Mutating a nanobody against a DUF3791 protein

The target is a DUF3791 domain-containing protein from Bacteroidales: MISDLLLWNKIGRIIVLLSEHLNISSERALGIFYESDTCERLHDPETGLYLMGDLYIVNDVIRELQDKMG

The starting binder is a nanobody: EVQLVESGGGLVQPGGSLRLSCAASGFTFSDYLMGWFRQAPGQEREFVALIGRIGFYSDYSDSARGRFTISRDNAKNTVYLQMNSLKPEDTGVYFCAASRRRFSYSESDYEYWGQGTQVTVSS

All structures and binding effects described here come from computation rather than measurement. Residues are numbered sequentially along each chain, not by an antibody scheme.

The starting design sits on a mostly helical surface, using two loops. In CDR2, the backbone of Arg53, Ile54, Gly55 and Phe56 hydrogen-bonds to target Glu35, and Arg53 also pairs with target Glu40. Binder Tyr57 lies against target Arg28, Gly31 and Ile32, while the backbone of binder Ser58 bonds to that arginine. In CDR3, Arg102 forms salt bridges with target Asp37 and Glu40, and Phe103 rests on target Ile32, Glu35, Ser36 and Leu65. Each mutant below alters the best binder so far, called the template, and is compared with it.

1. Per the model, Arg102Pro + Ser108Glu probably lowers affinity for the target greatly. Arg102 pairs with target Asp37 and Glu40, whereas Ser108 has no lasting contact. The mutant cannot be placed reliably. Losing the positive charge and constraining the loop with proline are plausible causes, though the glutamate may contribute.

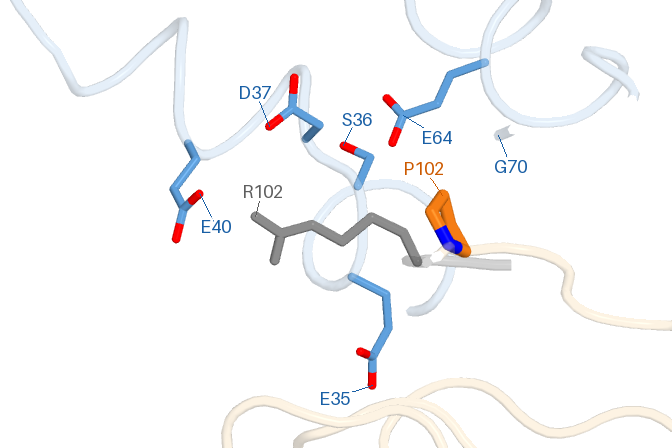
Arg102Pro laid onto the template pose near target Ser36, Asp37 and Glu40, with the old side chain gray, the new one orange and target residues blue. Each close-up shows one of several predicted models, with close polar atoms joined by dashes; only those that persist from model to model count as bonds in the text.

2. The thing to know about Ile54Gly is that it is predicted to weaken the interaction severely. Ile54 leans on target Tyr34 and Glu35, and without it no dependable pose emerges. Glycine removes that packing and may make the backbone around target Glu35 too flexible.

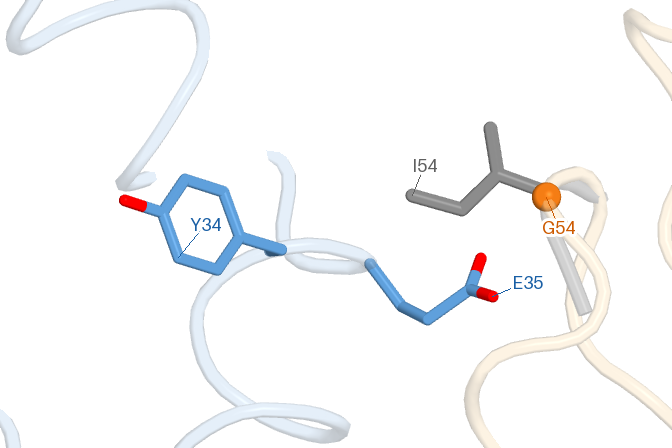
Ile54Gly laid onto the template pose beside target Tyr34 and Glu35.

3. The predicted effect of Ile54Leu + Phe56Leu on target engagement is an improvement, and this mutant becomes the template. Both leucines keep the backbone hydrogen bonds and packing with target Glu35. Both positions give up target Tyr34, and position 56 also leaves target Leu30 and Gly31. Fit around the glutamate may matter more than breadth of contact, but neither mutation can be credited alone.

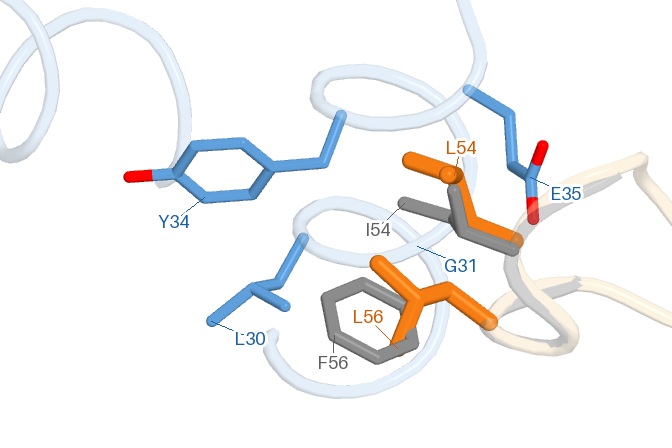
Ile54Leu + Phe56Leu with target Leu30, Gly31, Tyr34 and Glu35.

4. In the modelled complex, the Phe103Thr + Asp109Gln mutant binds far less favorably than the template. Phe103 spreads across target Ile32, Glu35, Ser36, Glu64 and Leu65, while Asp109 only grazes target Lys68. The mutant's placement is uncertain. Threonine is probably too small and polar to replace the ring, although the lost negative charge may also count.

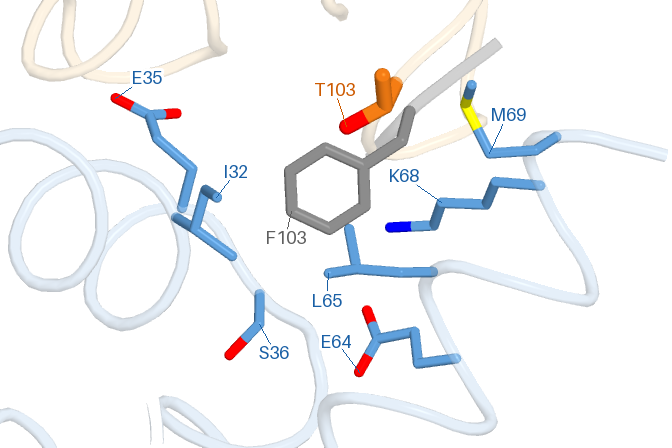
Phe103Thr among target residues including Ile32, Glu35, Ser36 and Leu65.

5. Mutant Gly52His + Ser58Asp behaves in the prediction as a badly compromised binder, with no clear binding mode. In the template, Gly52 just reaches target Glu35 and the Ser58 backbone bonds to target Arg28. Histidine may crowd the loop, or aspartate may disturb it despite the positive charge nearby.

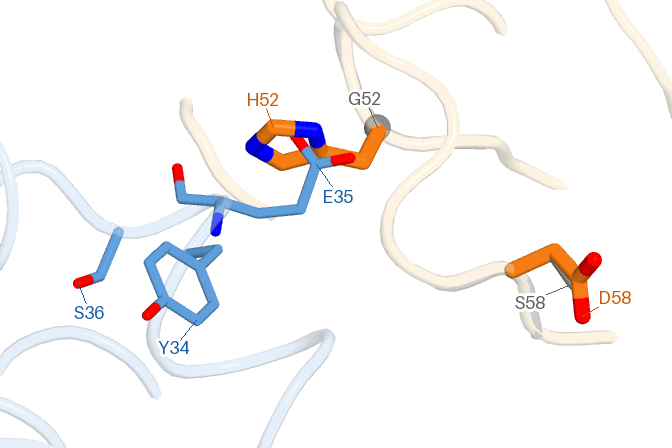
Gly52His + Ser58Asp laid onto the template pose near target Tyr34, Glu35 and Ser36.

6. With Tyr110Phe, the binder's computed hold on the target is about the same, so the template stays. Neither ring makes a persistent contact with the target, which may be why removing the hydroxyl matters little. Binder Tyr57 loses its packing against target Gly31 at no evident cost.

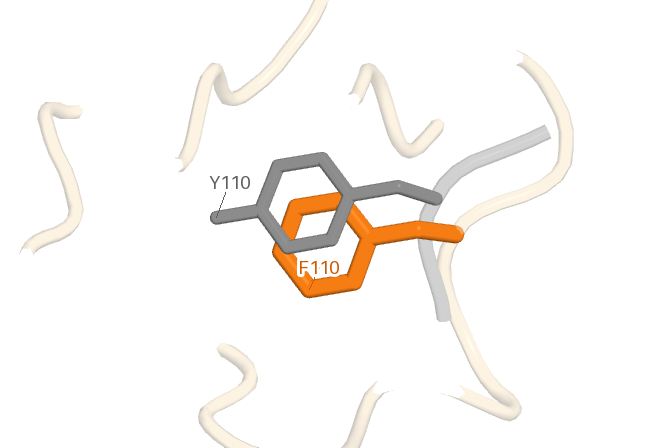
Tyr110Phe, with no target residue close enough to draw.

7. Per the model, Gly55Pro + Tyr105Arg probably causes a steep drop in affinity. The Gly55 backbone bonds to target Glu35, and Tyr105 lies against target Lys68; the mutant has no trustworthy pose. Proline lacks an amide hydrogen to donate, and arginine would put a positive charge beside the lysine, so either could be responsible.

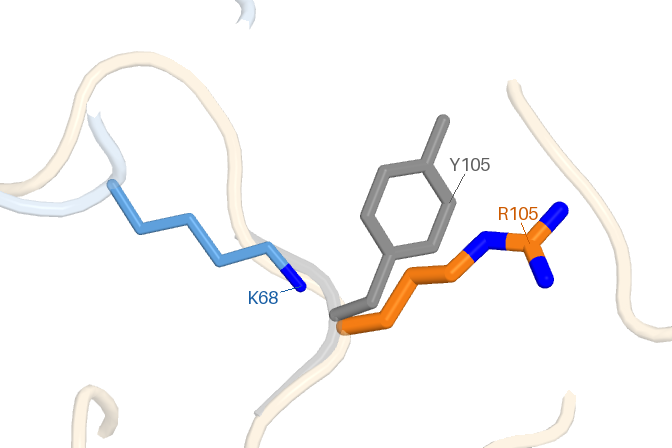
Tyr105Arg laid onto the template pose beside target Lys68.

8. What stands out about Arg53Gln + Tyr105Arg is that it greatly weakens the predicted interaction. In this template, Arg53 holds target Glu35 through its backbone, which glutamine could in principle also do. The new contacts cannot be assigned. Repulsion between Arg105 and target Lys68 is again a suspect, but that mutation is not tested alone.

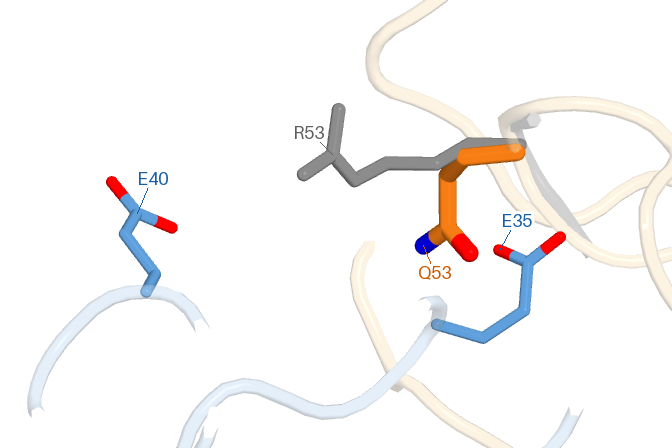
Arg53Gln laid onto the template pose near target Glu35 and Glu40.

9. The computed effect of Leu56Met + Arg101Tyr is a large reduction in target engagement. Met56 keeps target Glu35 and adds Tyr34, while position 101 trades target Met69 for Gln66, Asp67 and Lys68. The whole binder shifts: its Tyr57 and Ser58 lose their hydrogen bonds to target Arg28, and its Arg65 comes close to that like charge. These costs seem to outweigh the added packing.

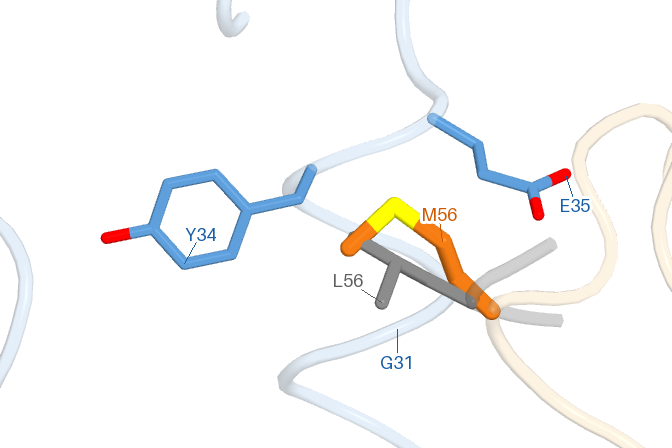
Leu56Met with target Gly31, Tyr34 and Glu35.

10. In the modelled complex, the Ser104Ala mutant binds more favorably than the template and replaces it. Serine has no stable contact, and alanine only brushes target Lys68. Nearby, binder Tyr105 gains packing on target Met69, although binder Arg101 now sits near the like charge of target Lys68. The benefit may be indirect, through the way CDR3 settles.

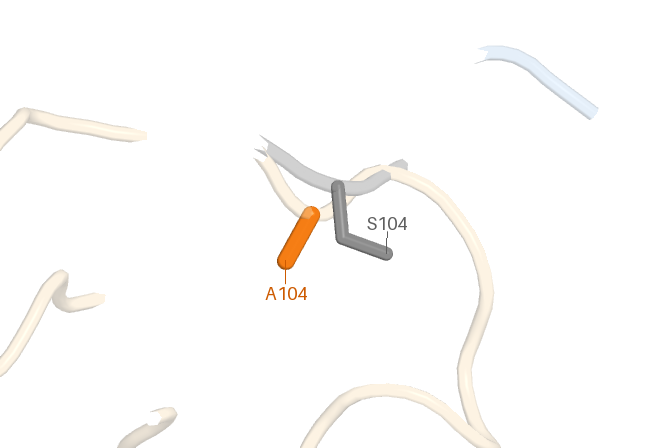
Ser104Ala, with no target residue near enough to be shown.

11. Mutant Gly52Tyr + Arg102Tyr is predicted to behave as a much poorer binder, and it finds no convincing position. Tyrosine cannot reproduce the salt bridges from Arg102 to target Asp37 and Glu40. A bulky ring may also be hard to accommodate at binder position 52, beside target Glu35.

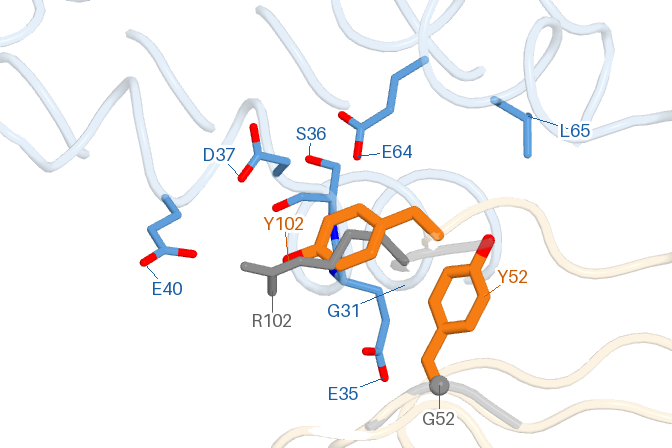
Gly52Tyr + Arg102Tyr laid onto the template pose near target Glu35, Asp37 and Glu40.

12. With Arg102Glu, the modelled hold on the target loosens drastically, leaving no well-defined pose. This single mutation swaps the positive partner of target Asp37 and Glu40 for another acid. Attraction presumably turns into repulsion, making this the clearest evidence that the charge at binder position 102 matters.

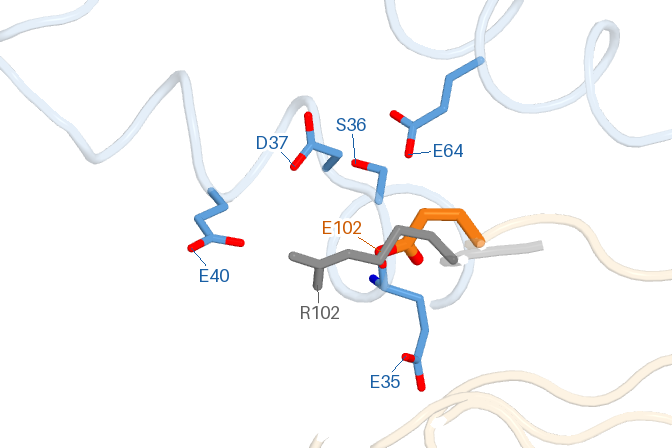
Arg102Glu laid onto the template pose near target Ser36, Asp37 and Glu40.

13. Per the model, Leu54Asp + Arg101Tyr probably lowers affinity sharply. Leu54 rests against target Glu35 and Arg101 against target Lys68, but their replacements cannot be located with confidence. Aspartate would put a negative charge beside the glutamate. Arg101Tyr, also present in mutant 9, may share the blame.

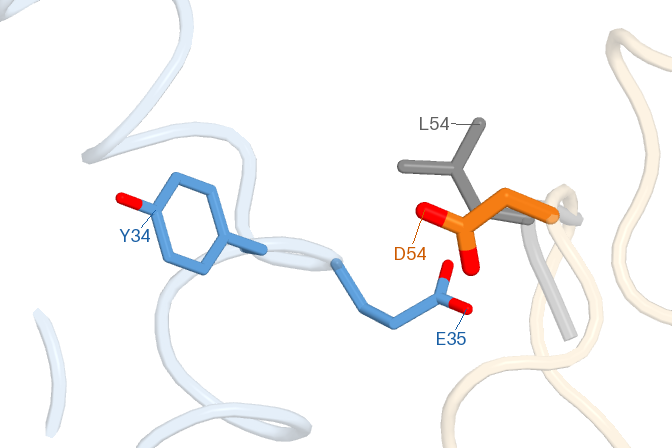
Leu54Asp laid onto the template pose beside target Tyr34 and Glu35.

14. The point to take from Asp59Leu is that it is expected to weaken the interaction greatly. In the template, Asp59 forms a salt bridge with target Arg28, and the mutant yields no reliable complex. Leucine cannot pair with that charge, and a hydrophobic side chain may also suit this end of CDR2 poorly.

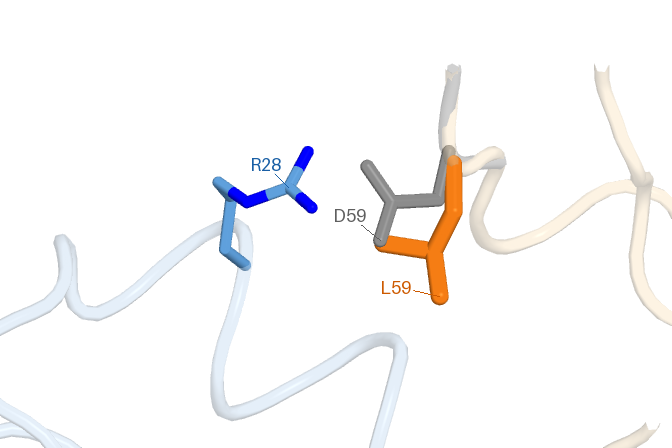
Asp59Leu laid onto the template pose beside target Arg28.

15. The predicted effect of Ser58Thr + Arg101Ser on target engagement is a large improvement, making this the new template. Thr58 keeps the backbone bond to target Arg28. Ser101 only skims target Lys68, which now packs with binder Tyr105 and forms a salt bridge with binder Asp109. Removing the arginine plausibly relieves repulsion, though threonine may help too. Binder Asp59 loses its bridge to target Arg28, so that bridge alone may not explain mutant 14.

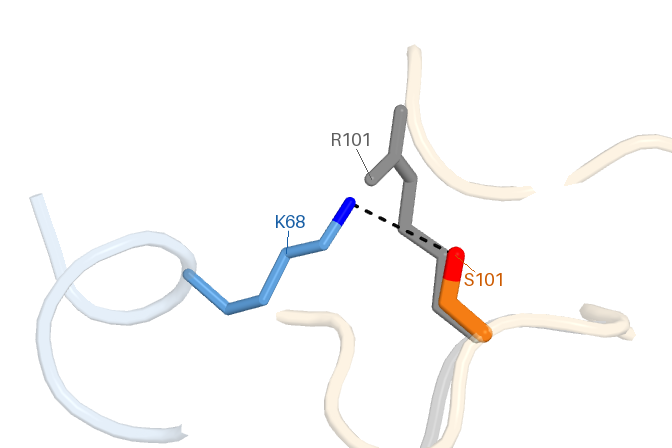
Arg101Ser beside target Lys68.

16. In the modelled complex, the Phe103Asn mutant binds far less favorably than the template. Phe103 now touches target Ile32, Glu35, Ser36, Glu64, Leu65 and Lys68, and with asparagine the pose becomes uncertain. Together with the threonine in mutant 4, this suggests that a small polar side chain cannot cover this partly hydrophobic patch.

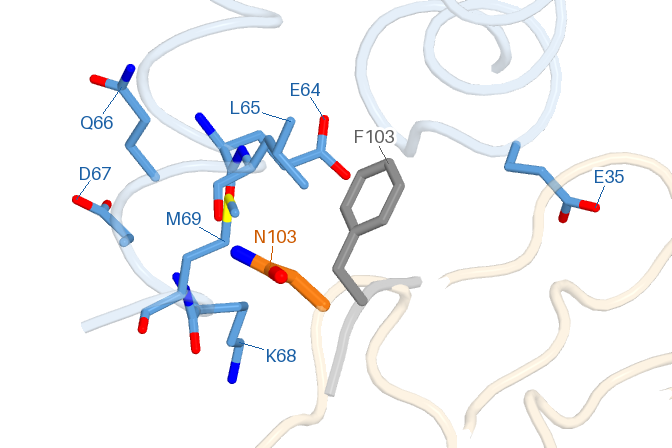
Phe103Asn laid onto the template pose near target Glu35, Glu64, Leu65 and Lys68.

17. Mutant Gly52Tyr + Thr58Glu behaves in the prediction as a severely weakened binder with no settled pose. Gly52 lies at the edge of target Glu35, and the Thr58 backbone holds target Arg28. As in mutant 5, bulk at position 52 arrives with an acid at 58, so their effects cannot be separated.

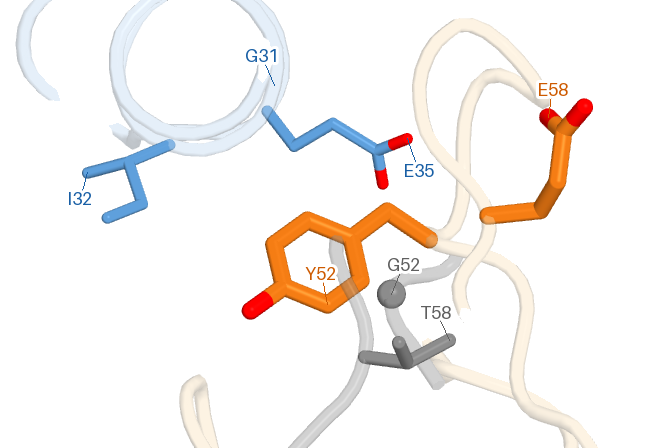
Gly52Tyr + Thr58Glu with target Gly31, Ile32 and Glu35.

18. With Leu54Arg + Arg102His, the computed hold on the target loosens greatly. Arg54 keeps the contacts with target Glu35 and adds a bond to the backbone of target Tyr34. His102 bonds to the backbone of target Glu35 and touches Ser36, Asp37 and Glu40, but forms no salt bridges. Binder Tyr57 and Phe103 also lose some packing. Restored bridges from binder Arg53 and Asp59 to target Glu40 and Arg28, respectively, apparently do not compensate.

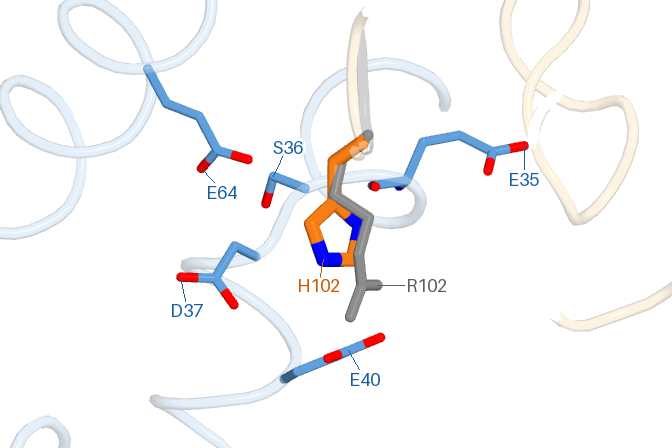
Arg102His with target Glu35, Ser36, Asp37, Glu40 and Glu64.

19. Per the model, Leu33Ala + Leu56Tyr probably costs a great deal of affinity. Position 33, in CDR1, has no regular target contact before or after. Tyr56 keeps the contacts with target Glu35 and adds packing on Tyr34. The contacts do not explain the loss, though binder Leu33 may help support the binding loops.

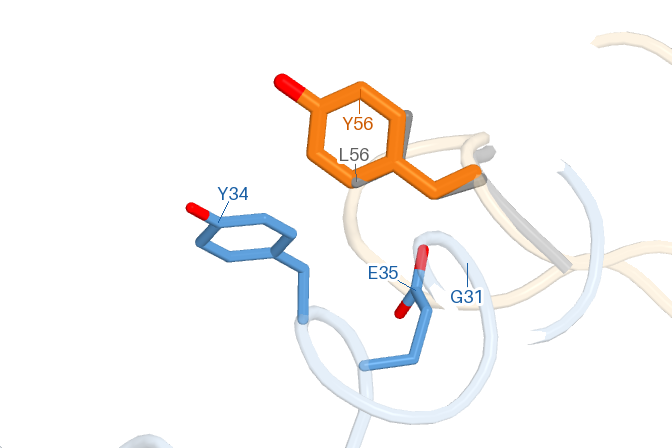
Leu56Tyr with target Gly31, Tyr34 and Glu35.

The best design overall is mutant 15, which carries Ile54Leu + Phe56Leu + Ser58Thr + Arg101Ser + Ser104Ala. It is predicted to bind far better than the start, with a confidently modelled interface.

Its sequence is: EVQLVESGGGLVQPGGSLRLSCAASGFTFSDYLMGWFRQAPGQEREFVALIGRLGLYTDYSDSARGRFTISRDNAKNTVYLQMNSLKPEDTGVYFCAASRSRFAYSESDYEYWGQGTQVTVSS

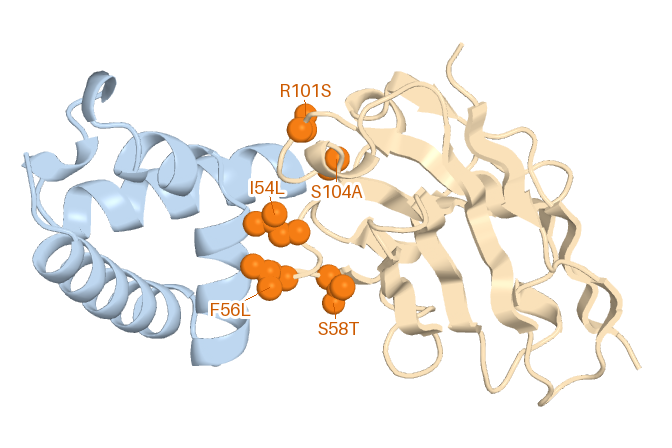
The final complex, with the target pale blue, the binder pale orange and the side chains that differ from the start as orange spheres.

Against this target, the predictions favor a CDR2 whose backbone, from positions 53 to 56, cradles target Glu35. Leucines at 54 and 56 suit it best among the combinations tried, and reaching target Tyr34 brings no evident reward. Glycine looks safest at binder positions 52 and 55, although both are replaced only alongside other mutations. Binder Tyr57 and the Thr58 backbone hold target Arg28, and the neighboring binder Asp59 is worth keeping.

In CDR3, the predictions favor arginine at 102 for target Asp37 and Glu40, and a large hydrophobic ring at 103 for the patch around target Ile32 and Leu65. Near target Lys68 and Met69, they prefer small residues at binder positions 101 and 104, with Tyr105 supplying packing and Asp109 the opposite charge. They argue against acids facing the target's acidic stretch, positive charges beside its Lys68, and extra packing gained at the expense of established hydrogen bonds and salt bridges.